# Mutating a helical minibinder against a MafI family immunity protein

The target was a MafI family immunity protein from Rhizobium: MDVEKRVIELISSFNGRLPNEYVQEYISLAEHNECAVALENLCTQLYEYDIIPAGEELKAIQDLSKFMNLEETTWNFLR

The starting binder had 75 residues: MTEIEKAMKIHREMLAELKEVAAILGPPKSERMIKKFDRAYEELLRTGDVEKFEKASQALGLYLKNQKRVLAKMQ

Co-folded model of the target and the binder:
């Protein structure tokens, strides 16, 4: 599984809903071996901007979080 | 300890931690998360509804975790 590619694809899908500066910053984190930080920052910003991820988006967040051994608290506040 | 007393402790402690982190790394880029945290806390005090405060606390906690990770790398 290419975690970096999947994280970048997920972050990119929020372009237009989050400030482009944040999207680019989080893509850069993923490209520099900080995929967990990138995903966690994404989730914080989704909450901050009142963005509720669609079912497929939330599923992707959950799957990536599990693969990277992140806690459910990474995303469970988004529901 | 009551749910309100727990929330009061969390609110005080997280704001103190945010202040400590901000003194070194600078304030958050946006005031939105802090405002949502304070509004959720005020709503909890007014109505007893803890759900928004719990979500706000989890989001702020994740932000602080990442800021602390940055601080650790500076050492």
């Amino acid at each position: 599984m290419d975690v970096e590619k999947r994280v970048i694809e997920l972050i990119s899908s929020f372009n237009g809903r989050l400030p482009n500066e944040y999207v680019q910053e989080y893509i850069s984190l993923a490209e520099h071996n900080e995929c967990a930080v990138a995903l966690e920052n994404l989730c914080t910003q989704l909450y901050e901007y009142d963005i509720i991820p669609a079912g497929e988006e939330l599923k992707a967040i959950q799957d990536l979080s599990k693969f990277m051994n992140l806690e459910e608290t990474t995303w469970n506040f988004l529901r | 300890m009551t749910e309100i007393e727990k929330a009061m402790k969390i609110h005080r402690e997280m704001l103190a931690e945010l202040k400590e982190v901000a003194a070194i790394l600078g304030p958050p880029k946006s005031e939105r998360m802090i405002k949502k945290f304070d509004r959720a806390y005020e709503e909890l005090l007014r109505t007893g509804d803890v759900e928004k405060f719990e979500k706000a606390s989890q989001a702020l906690g994740l932000y602080l975790k990442n800021q602390k990770r940055v601080l650790a790398k500076m050492q």

The target site combined acidic residues (Glu21, Glu25, Glu34, Glu40, Glu48 and Asp50) with the aromatic rings of Tyr47 and Phe77. The binder's second helix lay by Glu21, Glu25 and target residues 47 to 50, while its third ran from Phe77 past Glu40 to Glu34. All structures and binding outcomes here were computed rather than measured. Each design was made from, and compared with, the best so far, called the incumbent. Mutated residues always belong to the binder, and their contact partners to the target.

## 1. Positions 32 and 59

The mutations were arginine 32 to asparagine and alanine 59 to methionine. On helix 2, Arg32 had contacted Glu48 and Tyr49 and paired with Asp50; on helix 3, Ala59 had rested against Tyr47 and Phe77.

This design was predicted to bind far less avidly than the incumbent. It could not be placed reliably on the target, so lost charge pairing and crowding at the rings were only possible explanations.

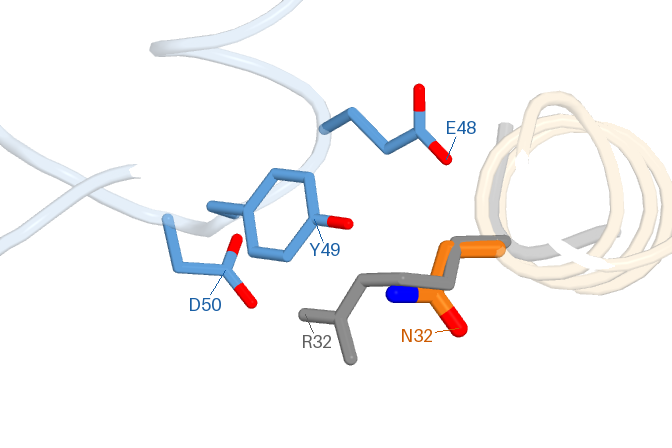
Arginine 32 to asparagine near target Glu48, Tyr49 and Asp50, with the old side chain gray, the new one orange and target residues blue. The close-ups each come from a single predicted structure, whose polar contacts are dashed; the text counts only contacts that most of the models share.

## 2. Positions 29, 55, 58 and 62

This design changed lysine 29 to arginine, lysine 55 to methionine, glutamine 58 to histidine and leucine 62 to tyrosine. Lys29 had formed salt bridges with Glu21 and Glu25, and the other three had all touched Phe77.

The predicted effect on binding, judged against the incumbent, was a large reduction. The binder docked differently: Arg29 paired with Glu48, Tyr62 met Thr73, Asn76 and Phe77, and Met55 and His58 had no lasting partners. Reshaping so much of the surface facing Phe77 may have undermined the original placement.

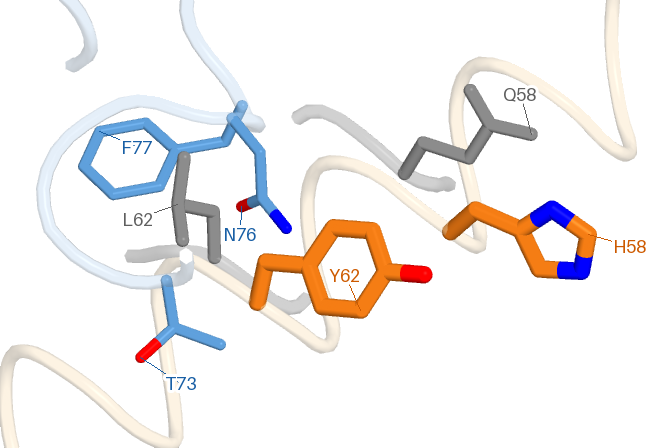
Leucine 62 to tyrosine and glutamine 58 to histidine near target Thr73, Asn76 and Phe77, with the old binder overlaid on the new pose.

## 3. Positions 32, 36, 56 and 62

Arginine 32 to methionine came with lysine 36 to histidine, alanine 56 to tryptophan and leucine 62 to histidine. Arg32 and Lys36 had paired with Asp50, Ala56 had grazed Tyr47, and Leu62 had touched Glu40, Thr74 and Phe77.

The computed effect on binding was severely detrimental. No dependable arrangement emerged to explain it, although removing both positive partners of Asp50 plausibly contributed.

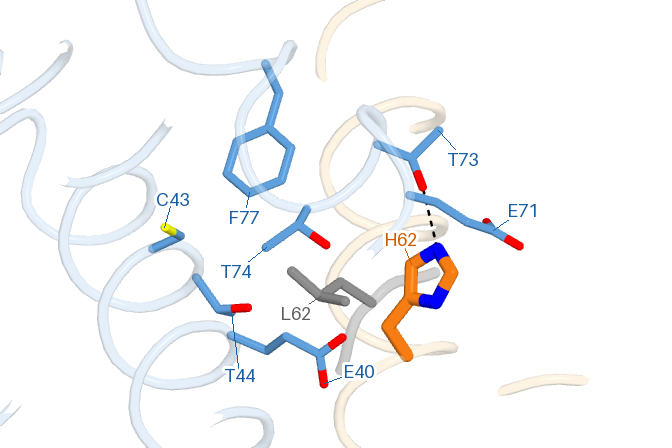
Leucine 62 to histidine among target residues including Glu40, Thr44, Thr74 and Phe77.

## 4. Positions 62 and 66

Helix 3 received leucine 62 to tyrosine and asparagine 66 to histidine. Leu62 had sat among Glu40, Thr74 and Phe77, while Asn66 had only brushed Val37, Glu40 and Asn41.

The binder was expected to bind less avidly than the incumbent. Tyr62 hydrogen-bonded to Thr73 and Thr74 but left Phe77, and His66 lay against Val37 and Asn41. New hydrogen bonds replace bonds to water, so they may not have repaid the lost nonpolar contact.

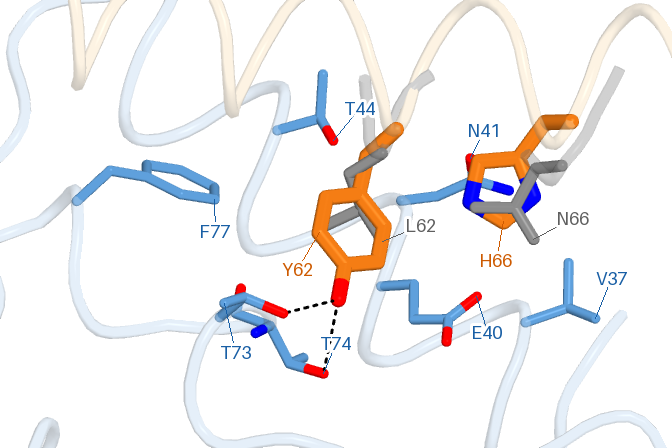
Leucine 62 to tyrosine and asparagine 66 to histidine near target Val37, Asn41, Thr73, Thr74 and Phe77.

## 5. Positions 36 and 69

Lysine 36 to methionine accompanied arginine 69 to aspartate. Lys36 had engaged Tyr47 and Asp50, while Arg69 had lain on Val37 and paired with Glu40.

Against the incumbent, the result was a large reduction in predicted binding. The binder's placement was uncertain, but removing one positive charge and reversing another probably suited this acidic surface poorly.

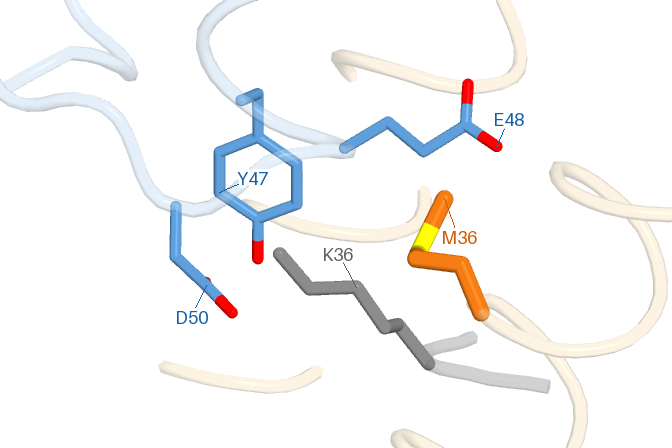
Lysine 36 to methionine beside target Tyr47, Glu48 and Asp50.

## 6. Positions 10 and 66

The mutations were isoleucine 10 to threonine and asparagine 66 to glutamine. Ile10, on helix 1, had no regular target partner, and Asn66 had lightly touched Val37, Glu40 and Asn41.

The modelled effect on binding was roughly neutral, and the incumbent stayed. Thr10 remained off the interface. The longer Gln66 reached Glu40 with a hydrogen bond, which apparently added little.

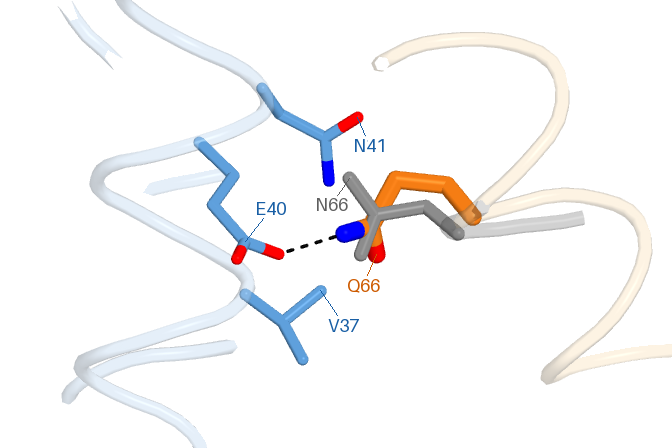
Asparagine 66 to glutamine beside target Val37, Glu40 and Asn41.

## 7. Positions 10 and 29

Isoleucine 10 to leucine came with lysine 29 to arginine. Ile10 had been off the interface, while Lys29 had bridged Glu21 and Glu25.

This design was predicted to bind far more avidly than the incumbent, and both mutations were carried forward. Arg29 kept both salt bridges and also leaned on Tyr22, while binder Met33 gained contacts with Thr44, Tyr47 and Glu48. Arginine's broad, flat charged group probably suited acids beside an aromatic ring. Leu10 had no target partner but could have acted through the fold, and Arg29 had not sufficed among the other mutations of design 2.

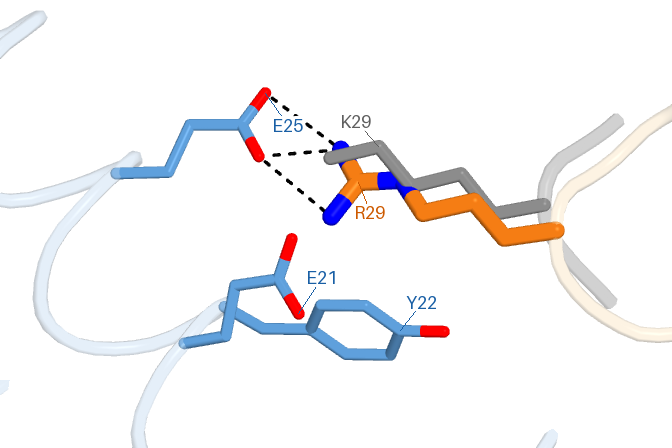
Lysine 29 to arginine beside target Glu21, Tyr22 and Glu25.

## 8. Positions 29, 52, 59 and 65

This design changed arginine 29 to valine, lysine 52 to arginine, alanine 59 to leucine and lysine 65 to asparagine. Arg29 had held Glu21, Tyr22 and Glu25, Lys52 had grazed Tyr47, Ala59 had met Tyr47 and Phe77, and Lys65 had paired with Glu40.

Relative to the new incumbent, predicted binding fell sharply. The binder shifted, putting Val29 against Glu48 and Leu59 against Phe77 and Arg79, with Arg52 and Asn65 unengaged. Lost salt bridges and extra bulk at 59 were both plausible causes.

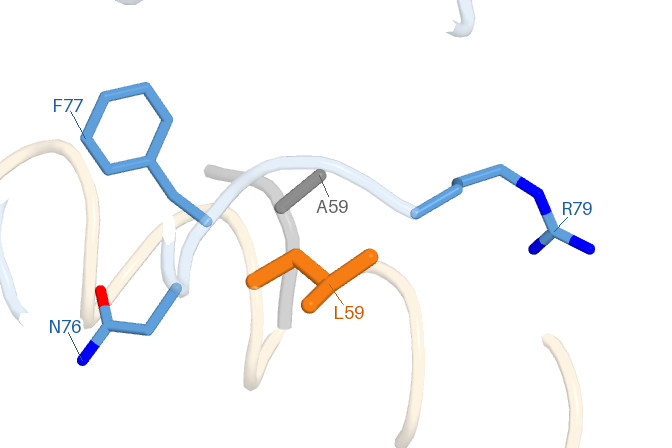
Alanine 59 to leucine near target Asn76, Phe77 and Arg79, with the old binder overlaid on the new pose.

## 9. Positions 32 and 36

Helix 2 received arginine 32 to asparagine and lysine 36 to arginine. Arg32 had lain across Glu48 and Tyr49, and Lys36 had engaged Tyr47, Glu48 and Asp50.

The computed effect on binding was strongly detrimental. Asn32 hydrogen-bonded to Glu48 but missed Tyr49, Arg36 kept Tyr47 and Asp50, and binder Asn66 lost a hydrogen bond to Glu40. These modest changes did not readily explain so large a drop.

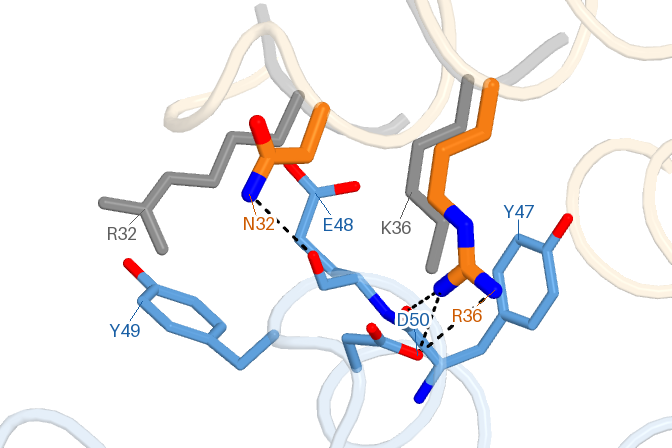
Lysine 36 to arginine and arginine 32 to asparagine beside target Tyr47, Glu48, Tyr49 and Asp50.

## 10. Positions 33 and 59

Methionine 33 to glutamine accompanied alanine 59 to isoleucine. Met33 had touched Thr44, Tyr47 and Glu48, and Ala59 had met Tyr47 and Phe77.

The binder was expected to bind far less avidly than the incumbent. Gln33 retained only Glu48. Ile59 kept both rings and added Thr44, but binder Lys55 lost its bond to the Arg79 backbone and binder Gln58 left Phe77. The branched side chain may have wedged its neighbours away, though the polar Gln33 could also have mattered.

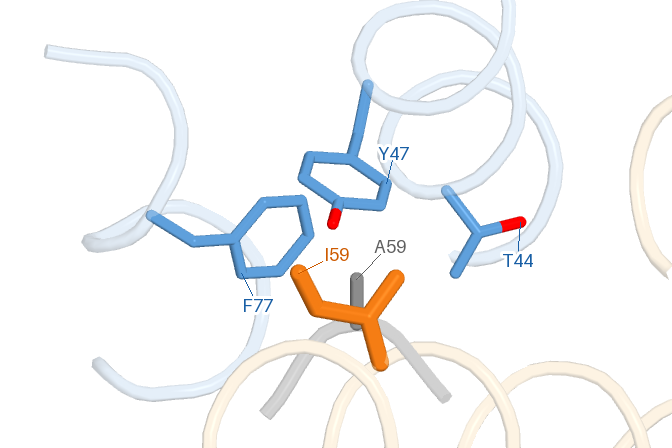
Alanine 59 to isoleucine beside target Thr44, Tyr47 and Phe77.

## 11. Positions 29, 58, 69 and 73

The mutations were arginine 29 to phenylalanine, glutamine 58 to histidine, arginine 69 to glycine and lysine 73 to arginine. Arg29 had paired with Glu21 and Glu25, Arg69 with Glu40 and Lys73 with Glu34; Gln58 had touched Phe77.

The predicted effect, judged against the incumbent, was a large reduction in binding. His58 met Thr73, but the other three made no persistent contact. Losing salt bridges across the site was probably costly, and glycine may also have loosened helix 3.

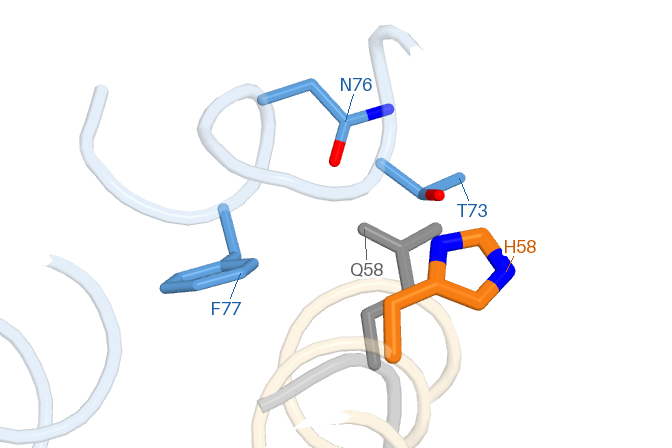
Glutamine 58 to histidine beside target Thr73, Asn76 and Phe77.

## 12. Positions 4, 27, 29 and 58

This design changed isoleucine 4 to leucine, proline 27 to aspartate, arginine 29 to glutamine and glutamine 58 to isoleucine. Ile4, on helix 1, and Pro27, in a loop, had lacked target partners. Arg29 had held Glu21, Tyr22 and Glu25, and Gln58 had touched Phe77.

The modelled effect on binding was detrimental. Gln29 hydrogen-bonded to Gln45 and Glu48 instead, Ile58 met Thr73 and Phe77, and Leu4 and Asp27 stayed unengaged. A neutral amide probably could not replace arginine's charge pairing.

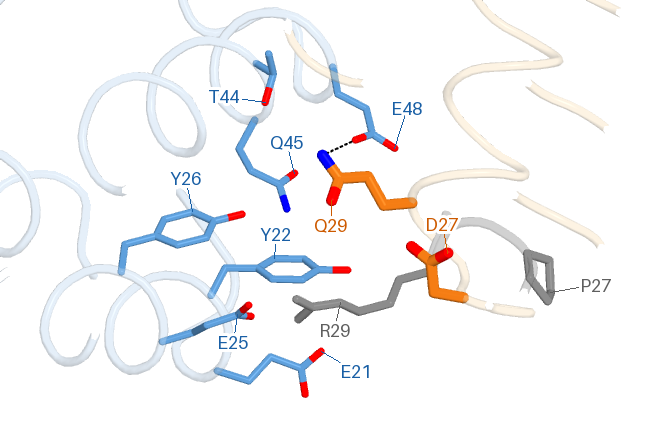
Arginine 29 to glutamine and proline 27 to aspartate near target Glu21, Tyr22, Glu25, Gln45 and Glu48.

## 13. Positions 55, 61, 63 and 74

Helix 3 received lysine 55 to phenylalanine, glycine 61 to arginine, tyrosine 63 to lysine and methionine 74 to leucine. Lys55 had touched Phe77 and the Arg79 backbone, Tyr63 had grazed Thr44, and Gly61 and Met74 had lacked partners.

This design was predicted to bind more avidly than the incumbent, and all four mutations were kept. Phe55 nestled against Asn76, Phe77 and Arg79. Lys63 lay along Thr44, hydrogen-bonded to Gln45 and paired with Glu48. Aromatic packing and the new salt bridge plausibly helped. Arg61 and Leu74 stayed off the target, although replacing glycine may have steadied the helix.

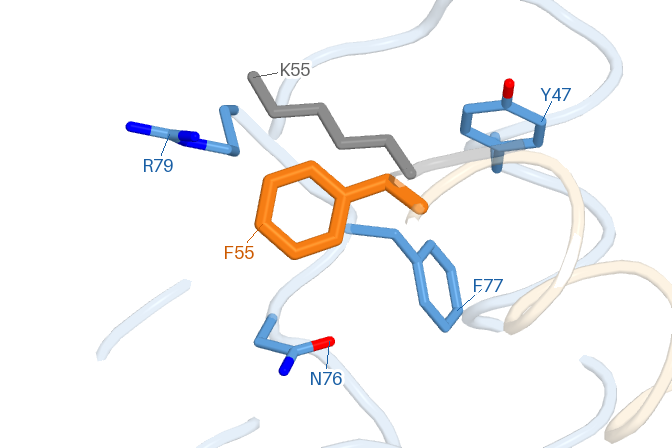
Lysine 55 to phenylalanine beside target Tyr47, Asn76, Phe77 and Arg79.

## 14. Positions 55, 63, 66 and 73

The mutations were phenylalanine 55 to lysine, lysine 63 to alanine, asparagine 66 to glutamine and lysine 73 to alanine. Phe55 had covered Asn76, Phe77 and Arg79, Asn66 had met Val37 and Glu40, and Lys63 and Lys73 had paired with Glu48 and Glu34, respectively.

Against the new incumbent, predicted binding was greatly reduced. Lys55 kept only Phe77, Ala63 only Thr44 and Gln66 only Glu40, while Ala73 lost contact. Binder Arg29 left Glu21, Tyr22 and Glu25 for Thr44 and Glu48. Thinner packing probably compounded the lost salt bridges.

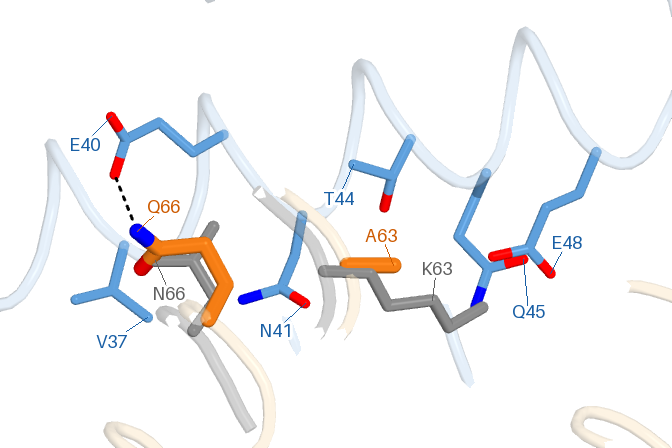
Asparagine 66 to glutamine and lysine 63 to alanine near target Val37, Glu40, Thr44, Gln45 and Glu48.

## 15. Positions 63 and 73

Lysine 63 to alanine and lysine 73 to alanine now appeared by themselves. Lys63 had engaged Thr44, Gln45 and Glu48, and Lys73 had paired with Glu34.

The computed effect on binding was detrimental. Of those contacts only Thr44 survived, and binder Arg29 again moved to Glu48, perhaps drawn by the vacated acid. The smaller loss than in design 14 suggested that Phe55, Asn66 or both also contributed.

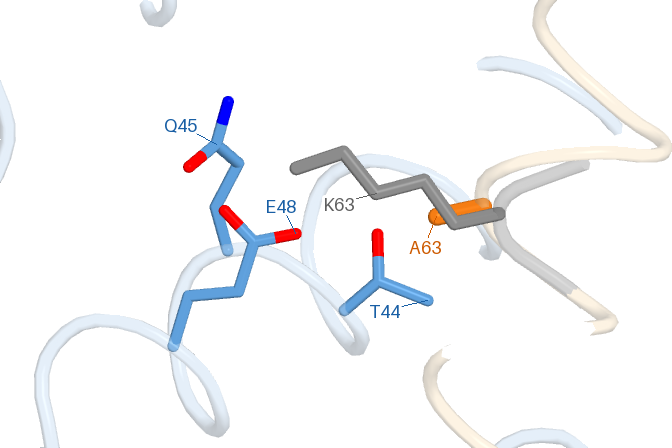
Lysine 63 to alanine beside target Thr44, Gln45 and Glu48.

## 16. Positions 29, 55, 63 and 66

Three reversions, arginine 29 to lysine, phenylalanine 55 to lysine and lysine 63 to tyrosine, joined asparagine 66 to glutamine. Arg29 had held Glu21, Tyr22 and Glu25; Phe55 the patch around Phe77; Lys63 Thr44, Gln45 and Glu48; and Asn66 Val37 and Glu40.

The binder was expected to bind less avidly than the incumbent. Lys29 paired only with Glu25, Lys55 met Phe77 and the Arg79 backbone, Tyr63 scarcely reached Thr44, and Gln66 contacted Glu40 and Asn41. Reduced charge pairing was a likely contributor.

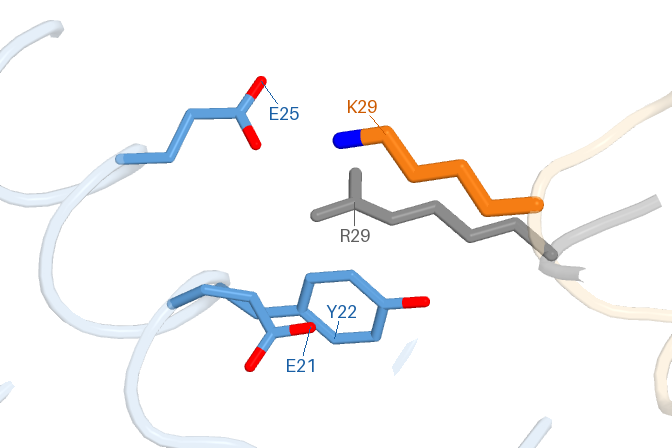
Arginine 29 to lysine beside target Glu21, Tyr22 and Glu25.

## 17. Positions 29 and 63

Arginine 29 to glycine came with lysine 63 to methionine. Arg29 had engaged Glu21, Tyr22 and Glu25, and Lys63 had reached Thr44, Gln45 and Glu48.

The predicted effect, judged against the incumbent, was a large reduction in binding. Gly29 had no lasting partner, and Met63 kept only Thr44. Methionine offers similar reach without charge, so missing salt bridges at both positions were the likeliest cause.

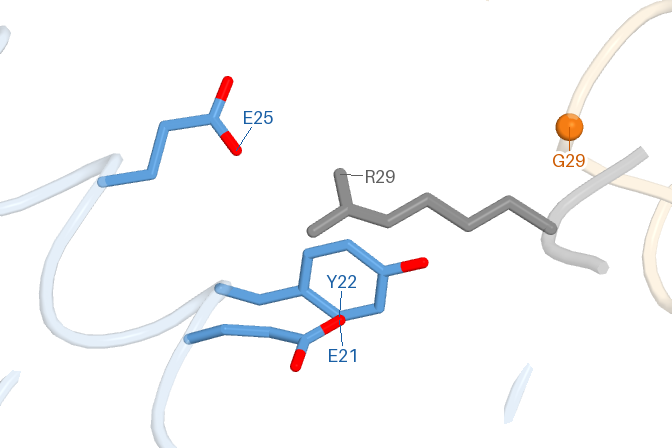
Arginine 29 to glycine beside target Glu21, Tyr22 and Glu25.

## What the predictions favored

Design 13 was the best overall and was predicted to bind far better than the start. It carried Leu10 and Arg29 from design 7, plus Phe55, Arg61, Lys63 and Leu74.

Its sequence was: MTEIEKAMKLHREMLAELKEVAAILGPPRSERMIKKFDRAYEELLRTGDVEKFEFASQALRLKLKNQKRVLAKLQ

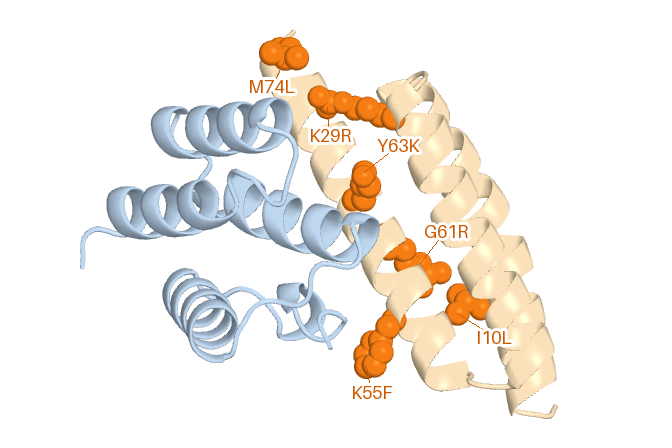
The whole final complex, with the target pale blue, the binder pale orange and side chains that differ from the start as orange spheres.

The predictions favored long, positive side chains facing the target's acids. On helix 2, these were arginine at 29 for Glu21, Glu25 and neighbouring Tyr22, arginine at 32 against Glu48 and Tyr49, and lysine at 36 for Asp50. On helix 3, Lys63 served Glu48, Lys65 served Glu40, and Arg69 and Lys73 served Glu34. Around target Phe77 they favored fitted nonpolar residues: phenylalanine at 55, a small alanine at 59 and leucine at 62.

Because mutations always came in groups, each preference remained an inference. On that evidence, the changes to avoid were enlarging position 59, putting tyrosine or histidine at 62, shortening Arg32, and neutralizing or reversing the positive charges that faced this acidic site.